Editing a minibinder against cytochrome c553

The target was cytochrome c553 from Mycobacteriaceae, possibly just one domain of it, and the binder was a 74-residue protein built from two helices.

Target sequence: MTAPSYSAVHARVQNARGRARRHACIDCGRPARQWSYDHADPAELVDARGMEYSTDPTHYDPRCNPCHRAFDSAYRKQGIPRLHALAAELEPQIRAAIAARKEARKASDVLAVEYWDDELERLSAPLRNDPRAERTA

Starting binder: MSKLDELKEQFDAYAGNFFKDMDQILENNIRDKLNGETDLSDEQIEQVIKNHEASRARHAAKFERLFEKIFGGQ

In silico complex, binder last:
């Protein structure tokens, strides 16, 4: 099975809900121009060009071009896609460290608890120093 | 507060900054209305506010699920 492409999903939204221009922009109320991905789908996909999208048409809002640009800029400015990707990369390591610390606490192994506390700090440092402020790629 | 709880709070702060920027988009559009930059009715502005609240709720749900994916099971 292959997930629908970005373009195929936009065609699906248009077929199901009509052209975006027949709706008011959700941000400003002026006529919309595009079906804008809301960036709120926990199961979002990333296409080959790096564009986030959803296969669920209910995650698309009508937006005029200026509001669409402002919304996407706010999303990129805060680095949410990079934060999401970094968190997903670190998740298995964070889960493993939390589990190891829990076992160390259960065993009353004070040195192991300190070790895993330090490891959790190290694993979380990229999140604490989130490139959103620096906008690194 | 544990170091893990601090990390959770920082993750929430980054999500909250996105919500702050979304709120700024709404504020700018309301300001344009009040300055006469649009001819939208009061009812249309109320719908924009309602849409904003719904959008905020969808994003909150996404960040809760992402948070659970990363930190759940503790």
């Amino acid at each position: 099975m292959t997930a629908p492409s970005y373009s195929a999903v936009h065609a699906r939204v248009q077929n199901a809900r009509g052209r975006a221009r027949r709706h008011a922009c959700i941000d400003c109320g002026r006529p919309a121009r595009q079906w804008s991905y809301d960036h709120a789908d926990p199961a979002e996909l990333v296409d080959a060009r790096g564009m986030e999208y959803s296969t669920d048409p209910t995650h698309y809002d009508p937006r005029c071009n200026p509001c669409h640009r402002a919304f996407d800029s706010a999303y990129r400015k805060q680095g949410i896609p990079r934060l999401h990707a970094l968190a997903a990369e670190l998740e298995p390591q964070i889960r493993a460290a939390i589990a190891a610390r829990k076992e160390a606490r259960k065993a009353s192994d004070v040195l192991a608890v300190e070790y895993w506390d330090d490891e959790l700090e190290r694993l979380s440092a990229p999140l604490r120093n989130d490139p959103r402020a620096e906008r690194t790629a | 507060m544990s170091k893990l709880d601090e990390l959770k709070e920082q993750f929430d702060a980054y999500a909250g900054n996105f919500f702050k920027d979304m709120d700024q988009i709404l504020e700018n559009n309301i300001r344009d209305k009040l300055n006469g930059e649009t001819d939208l009715s009061d009812e249309q502005i109320e719908q924009v506010i309602k849409n904003h609240e719904a959008s905020r709720a969808r994003h909150a749900a996404k960040f809760e699920r992402l948070f659970e994916k990363i930190f759940g099971g503790q």

In the starting model, the binder covered a helical stretch of the target that includes Phe71, Tyr75, Ile80, Leu83 and His84. It also reached the target's loop from Ile26 to Gly29, an acidic patch around Asp38, Glu44 and Asp61, and the tail around Arg128. All structures and binding effects here were computed rather than measured, and they may be mistaken. Each variant was compared with its parent, the best design up to that point.

The first edit was Gln10 to Glu, in the binder's first helix, where the glutamine rested against the target's Arg128. The variant was predicted to bind as tightly as the parent, which was retained. Glu10 still lay against Arg128 and added a hydrogen bond to its backbone. It formed no salt bridge, so the new charge probably had little to offer in this pose.

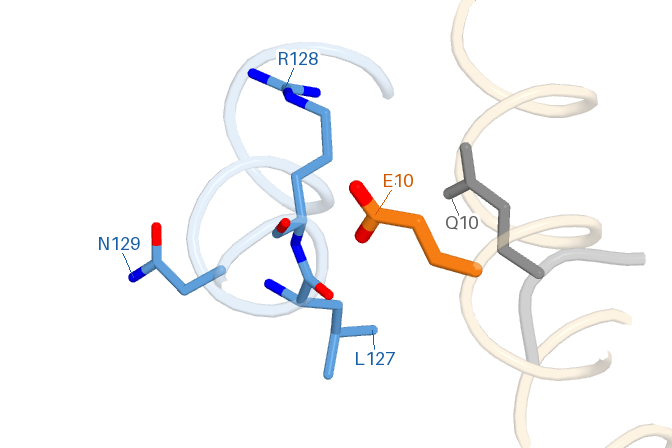
Gln10 to Glu beside the target's Leu127, Arg128 and Asn129, with the old side chain gray, the new one orange and target residues blue. Dashes in these pictures mark polar contacts in a single prediction; the text counts only contacts that most of the models share.

Ala13 to Val changed a first-helix residue that had no lasting contact with the target. Once the edit was made, the modelled grip was about the same, and the parent stayed. Valine made no lasting contact either, so its extra hydrophobic surface presumably had nothing to cover.

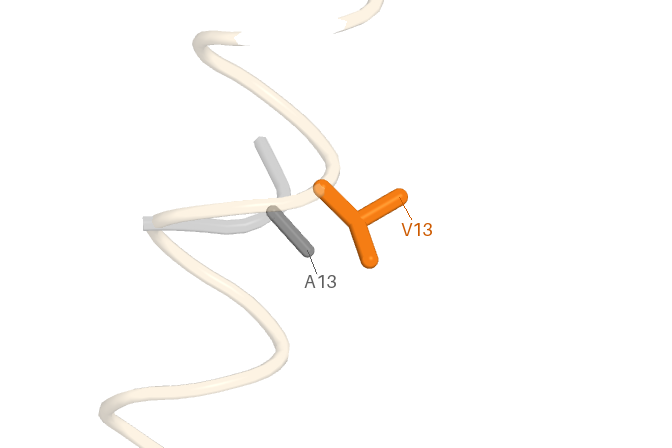
Ala13 to Val, with no target residue near enough to draw.

Tyr14 to Trp enlarged an aromatic side chain that lay against the target's Leu83, Asp130 and Arg132. With tryptophan in place, predicted binding was much as before, and the edit was not kept. The larger ring stayed on Leu83 and traded the other partners for Asn129, apparently an even exchange.

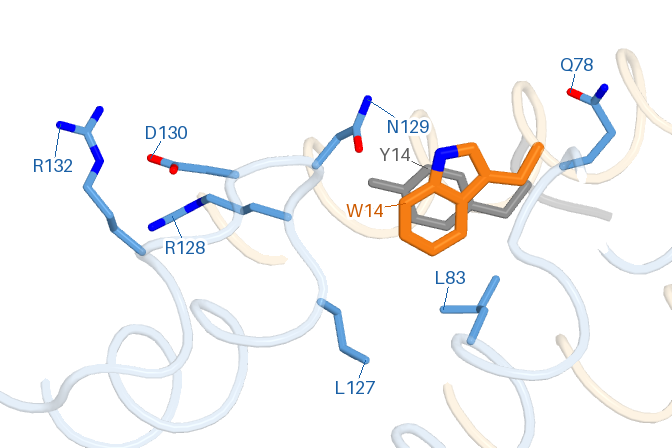
Tyr14 to Trp among target residues including Leu83, Asn129, Asp130 and Arg132.

In the second helix, Leu66 to Glu replaced a hydrophobic residue that sat against the target's His84. This complex was predicted to be tighter, and the variant became the parent. Glu66 kept the His84 contact. Elsewhere, the binder's Tyr14 gained a hydrogen bond to the target's Arg82, and its Asn51 and Arg65 bonded to the target backbone at Ile26 and Ala40, respectively, while some packing was lost. A carboxylate may suit a histidine neighbour better than leucine does, though the benefit could also have come from these wider adjustments.

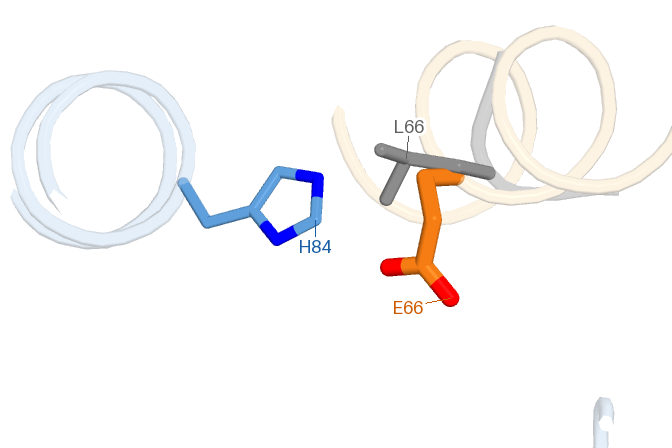
Leu66 to Glu next to the target's His84.

Arg58 to Asn altered a second-helix residue that formed salt bridges with the target's Asp38 and Asp61. The variant was expected to grip more loosely than the parent and was dropped. Asn58 only grazed the target's Asp38 and Ala40. A short, neutral amide probably lacked both the reach and the charge to serve this acidic patch.

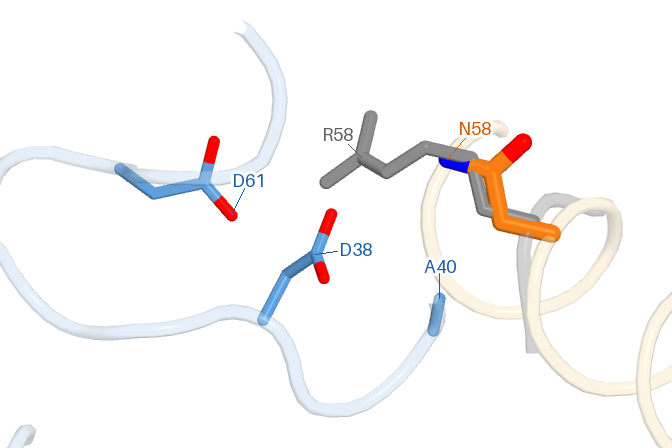
Arg58 to Asn near the target's Asp38, Ala40 and Asp61.

Arg58 to His put a ring in place of the same salt-bridging arginine. With this edit, predicted binding was far worse, and the parent stood. The variant could not be placed reliably on the target, so its contacts were unknown. Histidine is shorter than arginine and mostly uncharged at neutral pH, so both replacements pointed to a need for a long, positive side chain.

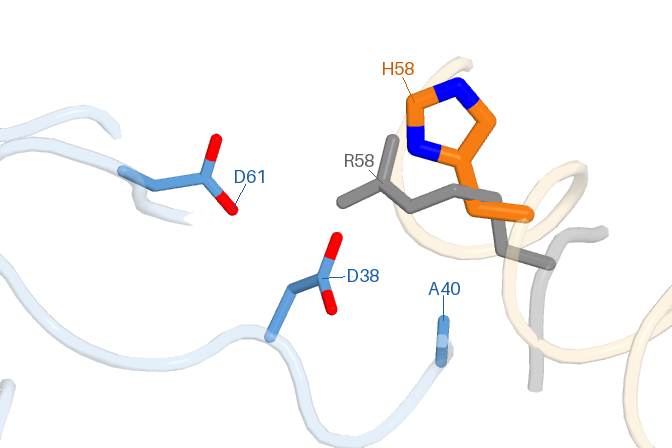
Arg58 to His with the target's Asp38, Ala40 and Asp61.

Val48 to His changed a second-helix residue nestled against the target's Asp27 and Cys28. The complex was predicted to be far weaker, and the edit was discarded. No dependable binding arrangement emerged. Valine is compact and nonpolar, and a larger, polar ring may not have fitted so close to this loop.

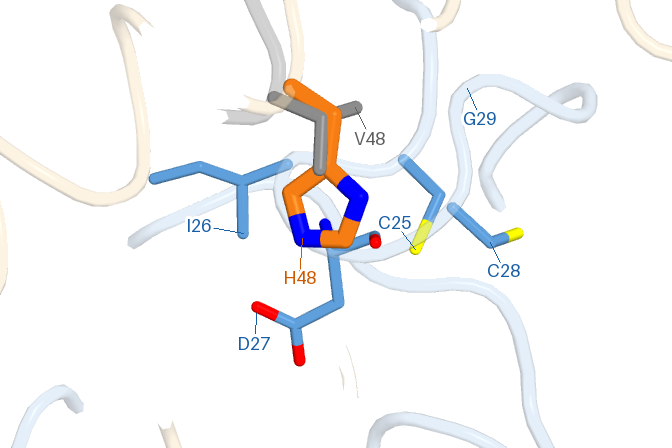
Val48 to His beside the target loop from Cys25 to Gly29.

Phe11 to Lys put a charge into the first helix, where the phenyl ring lay on the target's Leu83. After the edit, the computed grip was about as tight as the parent's, and the parent remained. Lys11 found no stable partner, and the binder shifted, losing polar links to the target's Gln78, Arg82 and Glu121. The contacts did not explain why these losses cost so little.

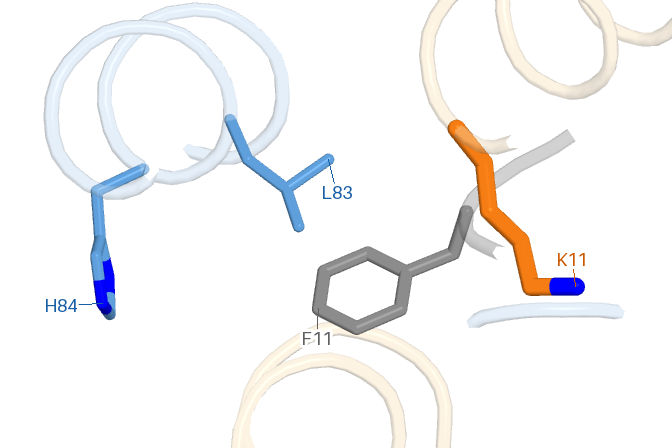
Phe11 to Lys near the target's Leu83 and His84.

Gly73 to Gln added a side chain in the binder's C-terminal tail, where glycine just brushed the target's Arg95. With glutamine there, binding was predicted to be about the same, and the edit was left behind. Gln73 made no persistent contact. The pose moved and hydrogen bonds to the target's Gln78 and Arg82 disappeared again, suggesting that neither they nor this tail position contributed much.

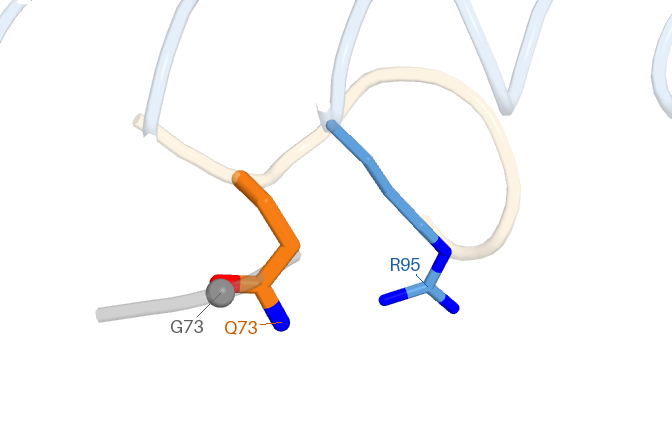
Gly73 to Gln near the target's Arg95.

Phe63 to Leu trimmed a second-helix residue that pressed on the target's Ile80. The variant was predicted to bind less tightly than the parent and was rejected. Its position on the target was uncertain. Leucine is still hydrophobic, so the size or flat shape of the ring probably mattered, either for covering Ile80 or for supporting the binder's own helices.

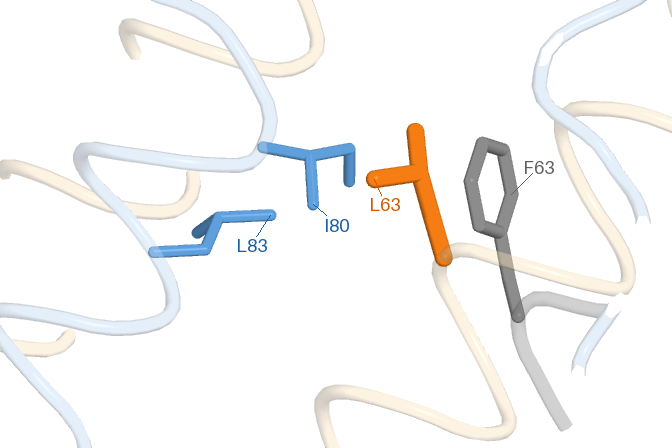
Phe63 to Leu beside the target's Ile80 and Leu83.

Asn51 to Leu replaced a second-helix amide that lay against the target's Ile26 and hydrogen-bonded to its backbone. Once this edit was made, the expected grip was far looser, so the parent was kept. The model offered no trustworthy pose. Leucine is similar in size but its side chain cannot hydrogen-bond, and it may have left a target backbone group covered without a partner.

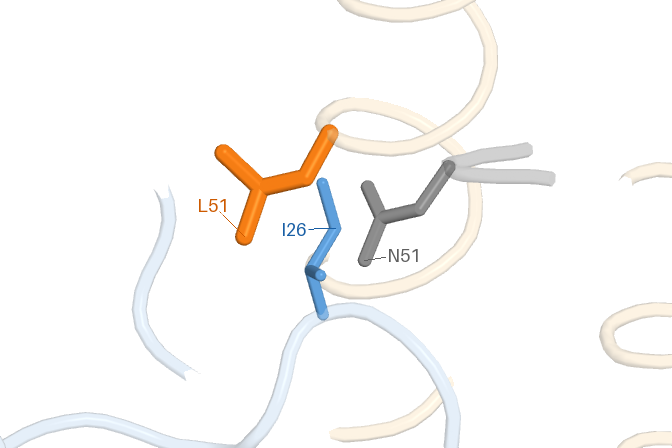
Asn51 to Leu next to the target's Ile26.

Met22 to Leu changed a first-helix residue resting on the target's Phe71. With leucine in place, predicted binding improved, and this variant, which also carried Glu66, became the parent. Leu22 stayed on Phe71, while the binder's Leu7, Gln10 and Tyr14 lost contacts with the target's Ser124, Arg128 and Arg82, respectively. No added contact accounted for the gain. Leucine is less flexible than methionine and may have presented a better-ordered surface to the aromatic ring.

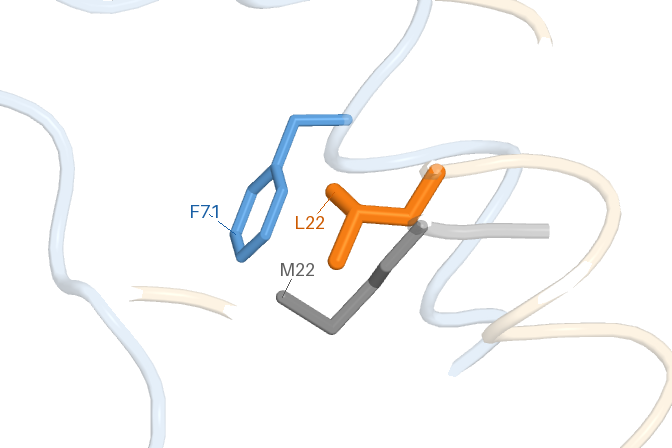
Met22 to Leu against the target's Phe71.

Val48 to Tyr returned to the valine that sat against the target's Asp27 and Cys28. The complex was predicted to bind far less tightly than the parent, and the edit was abandoned. As with histidine, no reliable pose was found. Both rings are bulkier and more polar than valine, and crowding against the loop was the simplest interpretation.

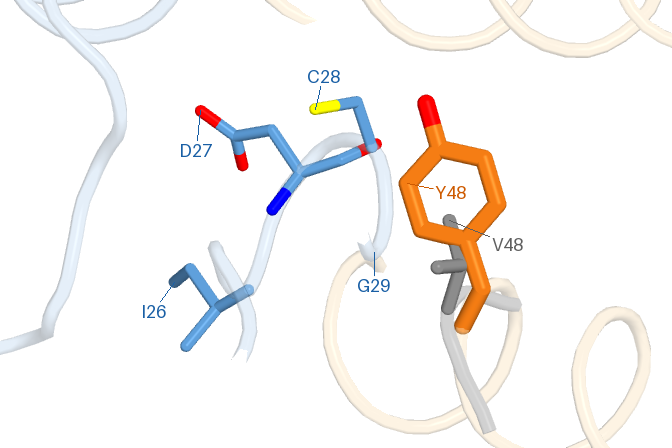
Val48 to Tyr, with the variant laid onto the earlier design's pose beside the target's Ile26 to Gly29.

Glu66 to Tyr replaced a glutamate that, in the current parent, hydrogen-bonded to the target's His84 while lying near the like-charged Glu44. After this edit, the modelled grip was far looser, and the glutamate stayed. Tyr66 had no settled contact. The binder shifted, its Arg65 lost the bond to the target's Ala40 backbone, and its Ile70 left His84. Since glutamate also outdid leucine, pairing with the histidine seemed to outweigh any repulsion from Glu44, and the ring may have been too bulky as well.

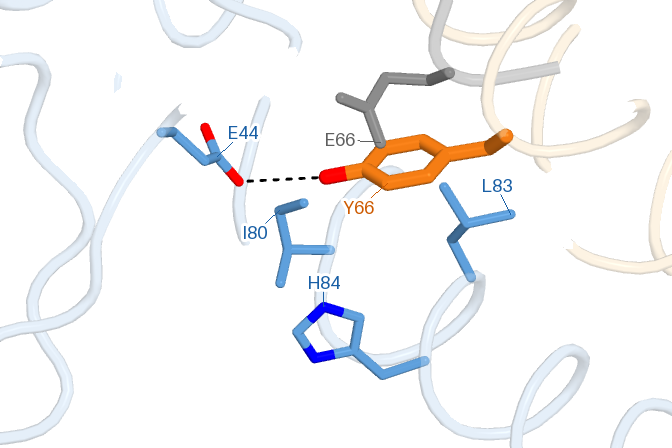
Glu66 to Tyr among the target's Glu44, Ile80, Leu83 and His84.

Gln10 to Glu was then tried in the parent carrying Leu22 and Glu66, where the glutamine only skimmed the target's Leu83 and Leu86. With the edit in place, predicted binding was far better, and the variant became the parent. Glu10 formed a salt bridge with the target's Arg82, and the pose shifted. The binder's Ser2 settled against the target's Ser124, and its Lys3 made backbone-to-backbone hydrogen bonds with Arg122 and Leu123. The same edit had been neutral in the starting design, so the intervening edits had probably brought this position within reach of a charged partner.

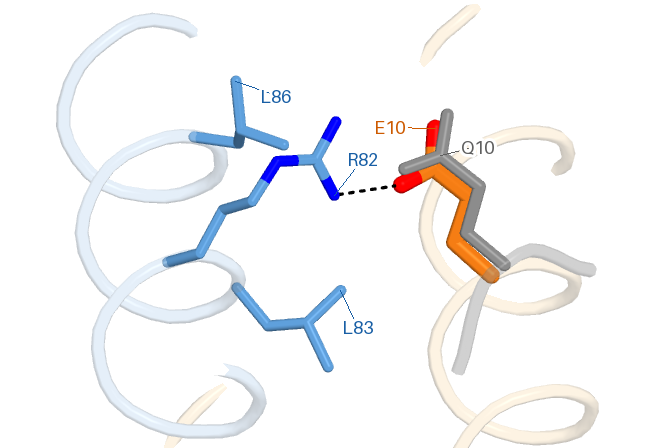
Gln10 to Glu near the target's Arg82, Leu83 and Leu86.

Leu7 to Ala shortened a first-helix side chain that now lay across the target's Leu86 and Ala87. The complex was predicted to be far weaker, and the parent was retained. Ala7 reached only Leu86. The binder's Ser2 also let go of the target's Ser124 and Ala125, and its Lys3 lost the backbone bond to Leu123. Leucine's bulk probably both covered a hydrophobic patch and steadied the binder's N-terminus.

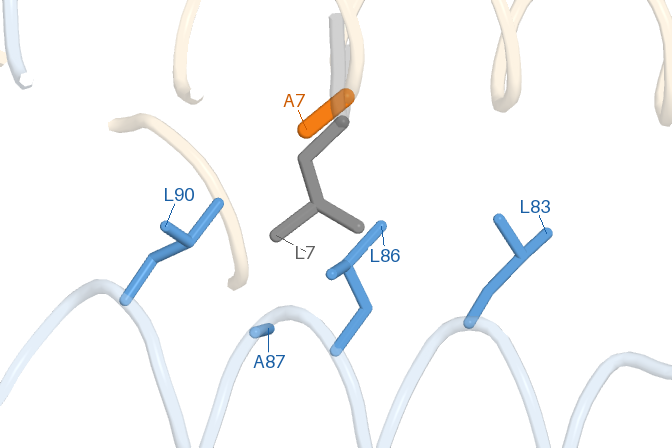
Leu7 to Ala beside the target's Leu83, Leu86, Ala87 and Leu90.

Lys3 to Pro changed a residue at the start of the first helix that lay against the target's Leu90 and Leu123 and paired its backbone with those of Arg122 and Leu123. Once proline was introduced, the computed grip was far looser, and the edit was not carried forward. The binder moved, leaving Pro3 against the target's Leu120 and pulling Ser2 away from Ser124 and Ala125. New packing elsewhere did not compensate. Proline has no backbone NH and restricts the chain's shape, which likely prevented the pairing.

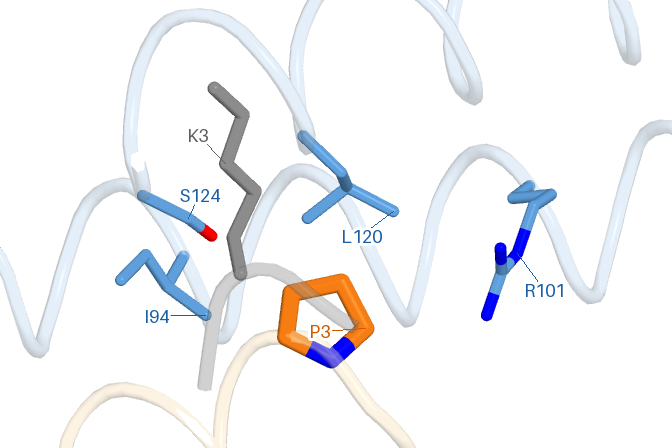
Lys3 to Pro, with the old binder laid onto the new pose near the target's Ile94, Arg101, Leu120 and Ser124.

The best design overall combined Leu66 to Glu, Met22 to Leu and Gln10 to Glu. It was predicted to bind far better than the starting design, with a confidently modelled interface.

Final binder: MSKLDELKEEFDAYAGNFFKDLDQILENNIRDKLNGETDLSDEQIEQVIKNHEASRARHAAKFEREFEKIFGGQ

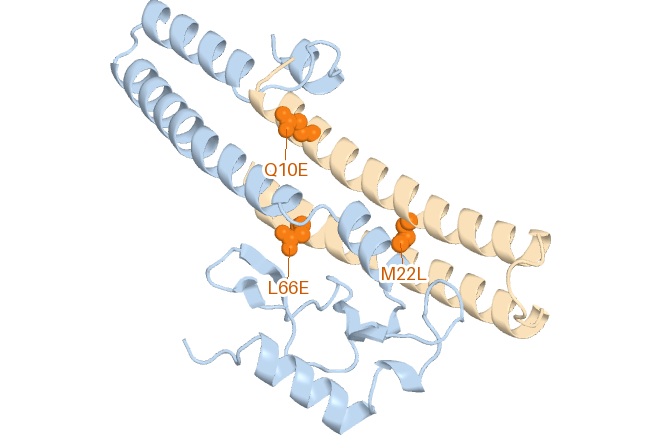
The final complex, with the target pale blue, the binder pale orange and side chains that differ from the start as orange spheres.

The predictions favored a binder with well-fitted hydrophobic side chains along the target's helices: Leu7 on Leu86 and Ala87, Leu22 on Phe71, and Phe63 on Ile80. At the target's Ile26 to Cys28 loop, they favored a compact Val48 and an Asn51 able to bond to the backbone. Among charged residues, they favored Arg58 facing the target's Asp38 and Asp61, Glu66 beside its His84, and Glu10 provided the pose let it reach Arg82. The binder's N-terminus appeared to need a backbone free to pair with the target's Arg122 and Leu123.

Binder positions 11, 13, 14 and 73 tolerated the edits tried, although only in earlier parents. The things to avoid, on these predictions, were smaller side chains at 7 or 63, rings at 48, tyrosine at 66, loss of the hydrogen-bonding amide at 51 or the long positive side chain at 58, and proline at 3.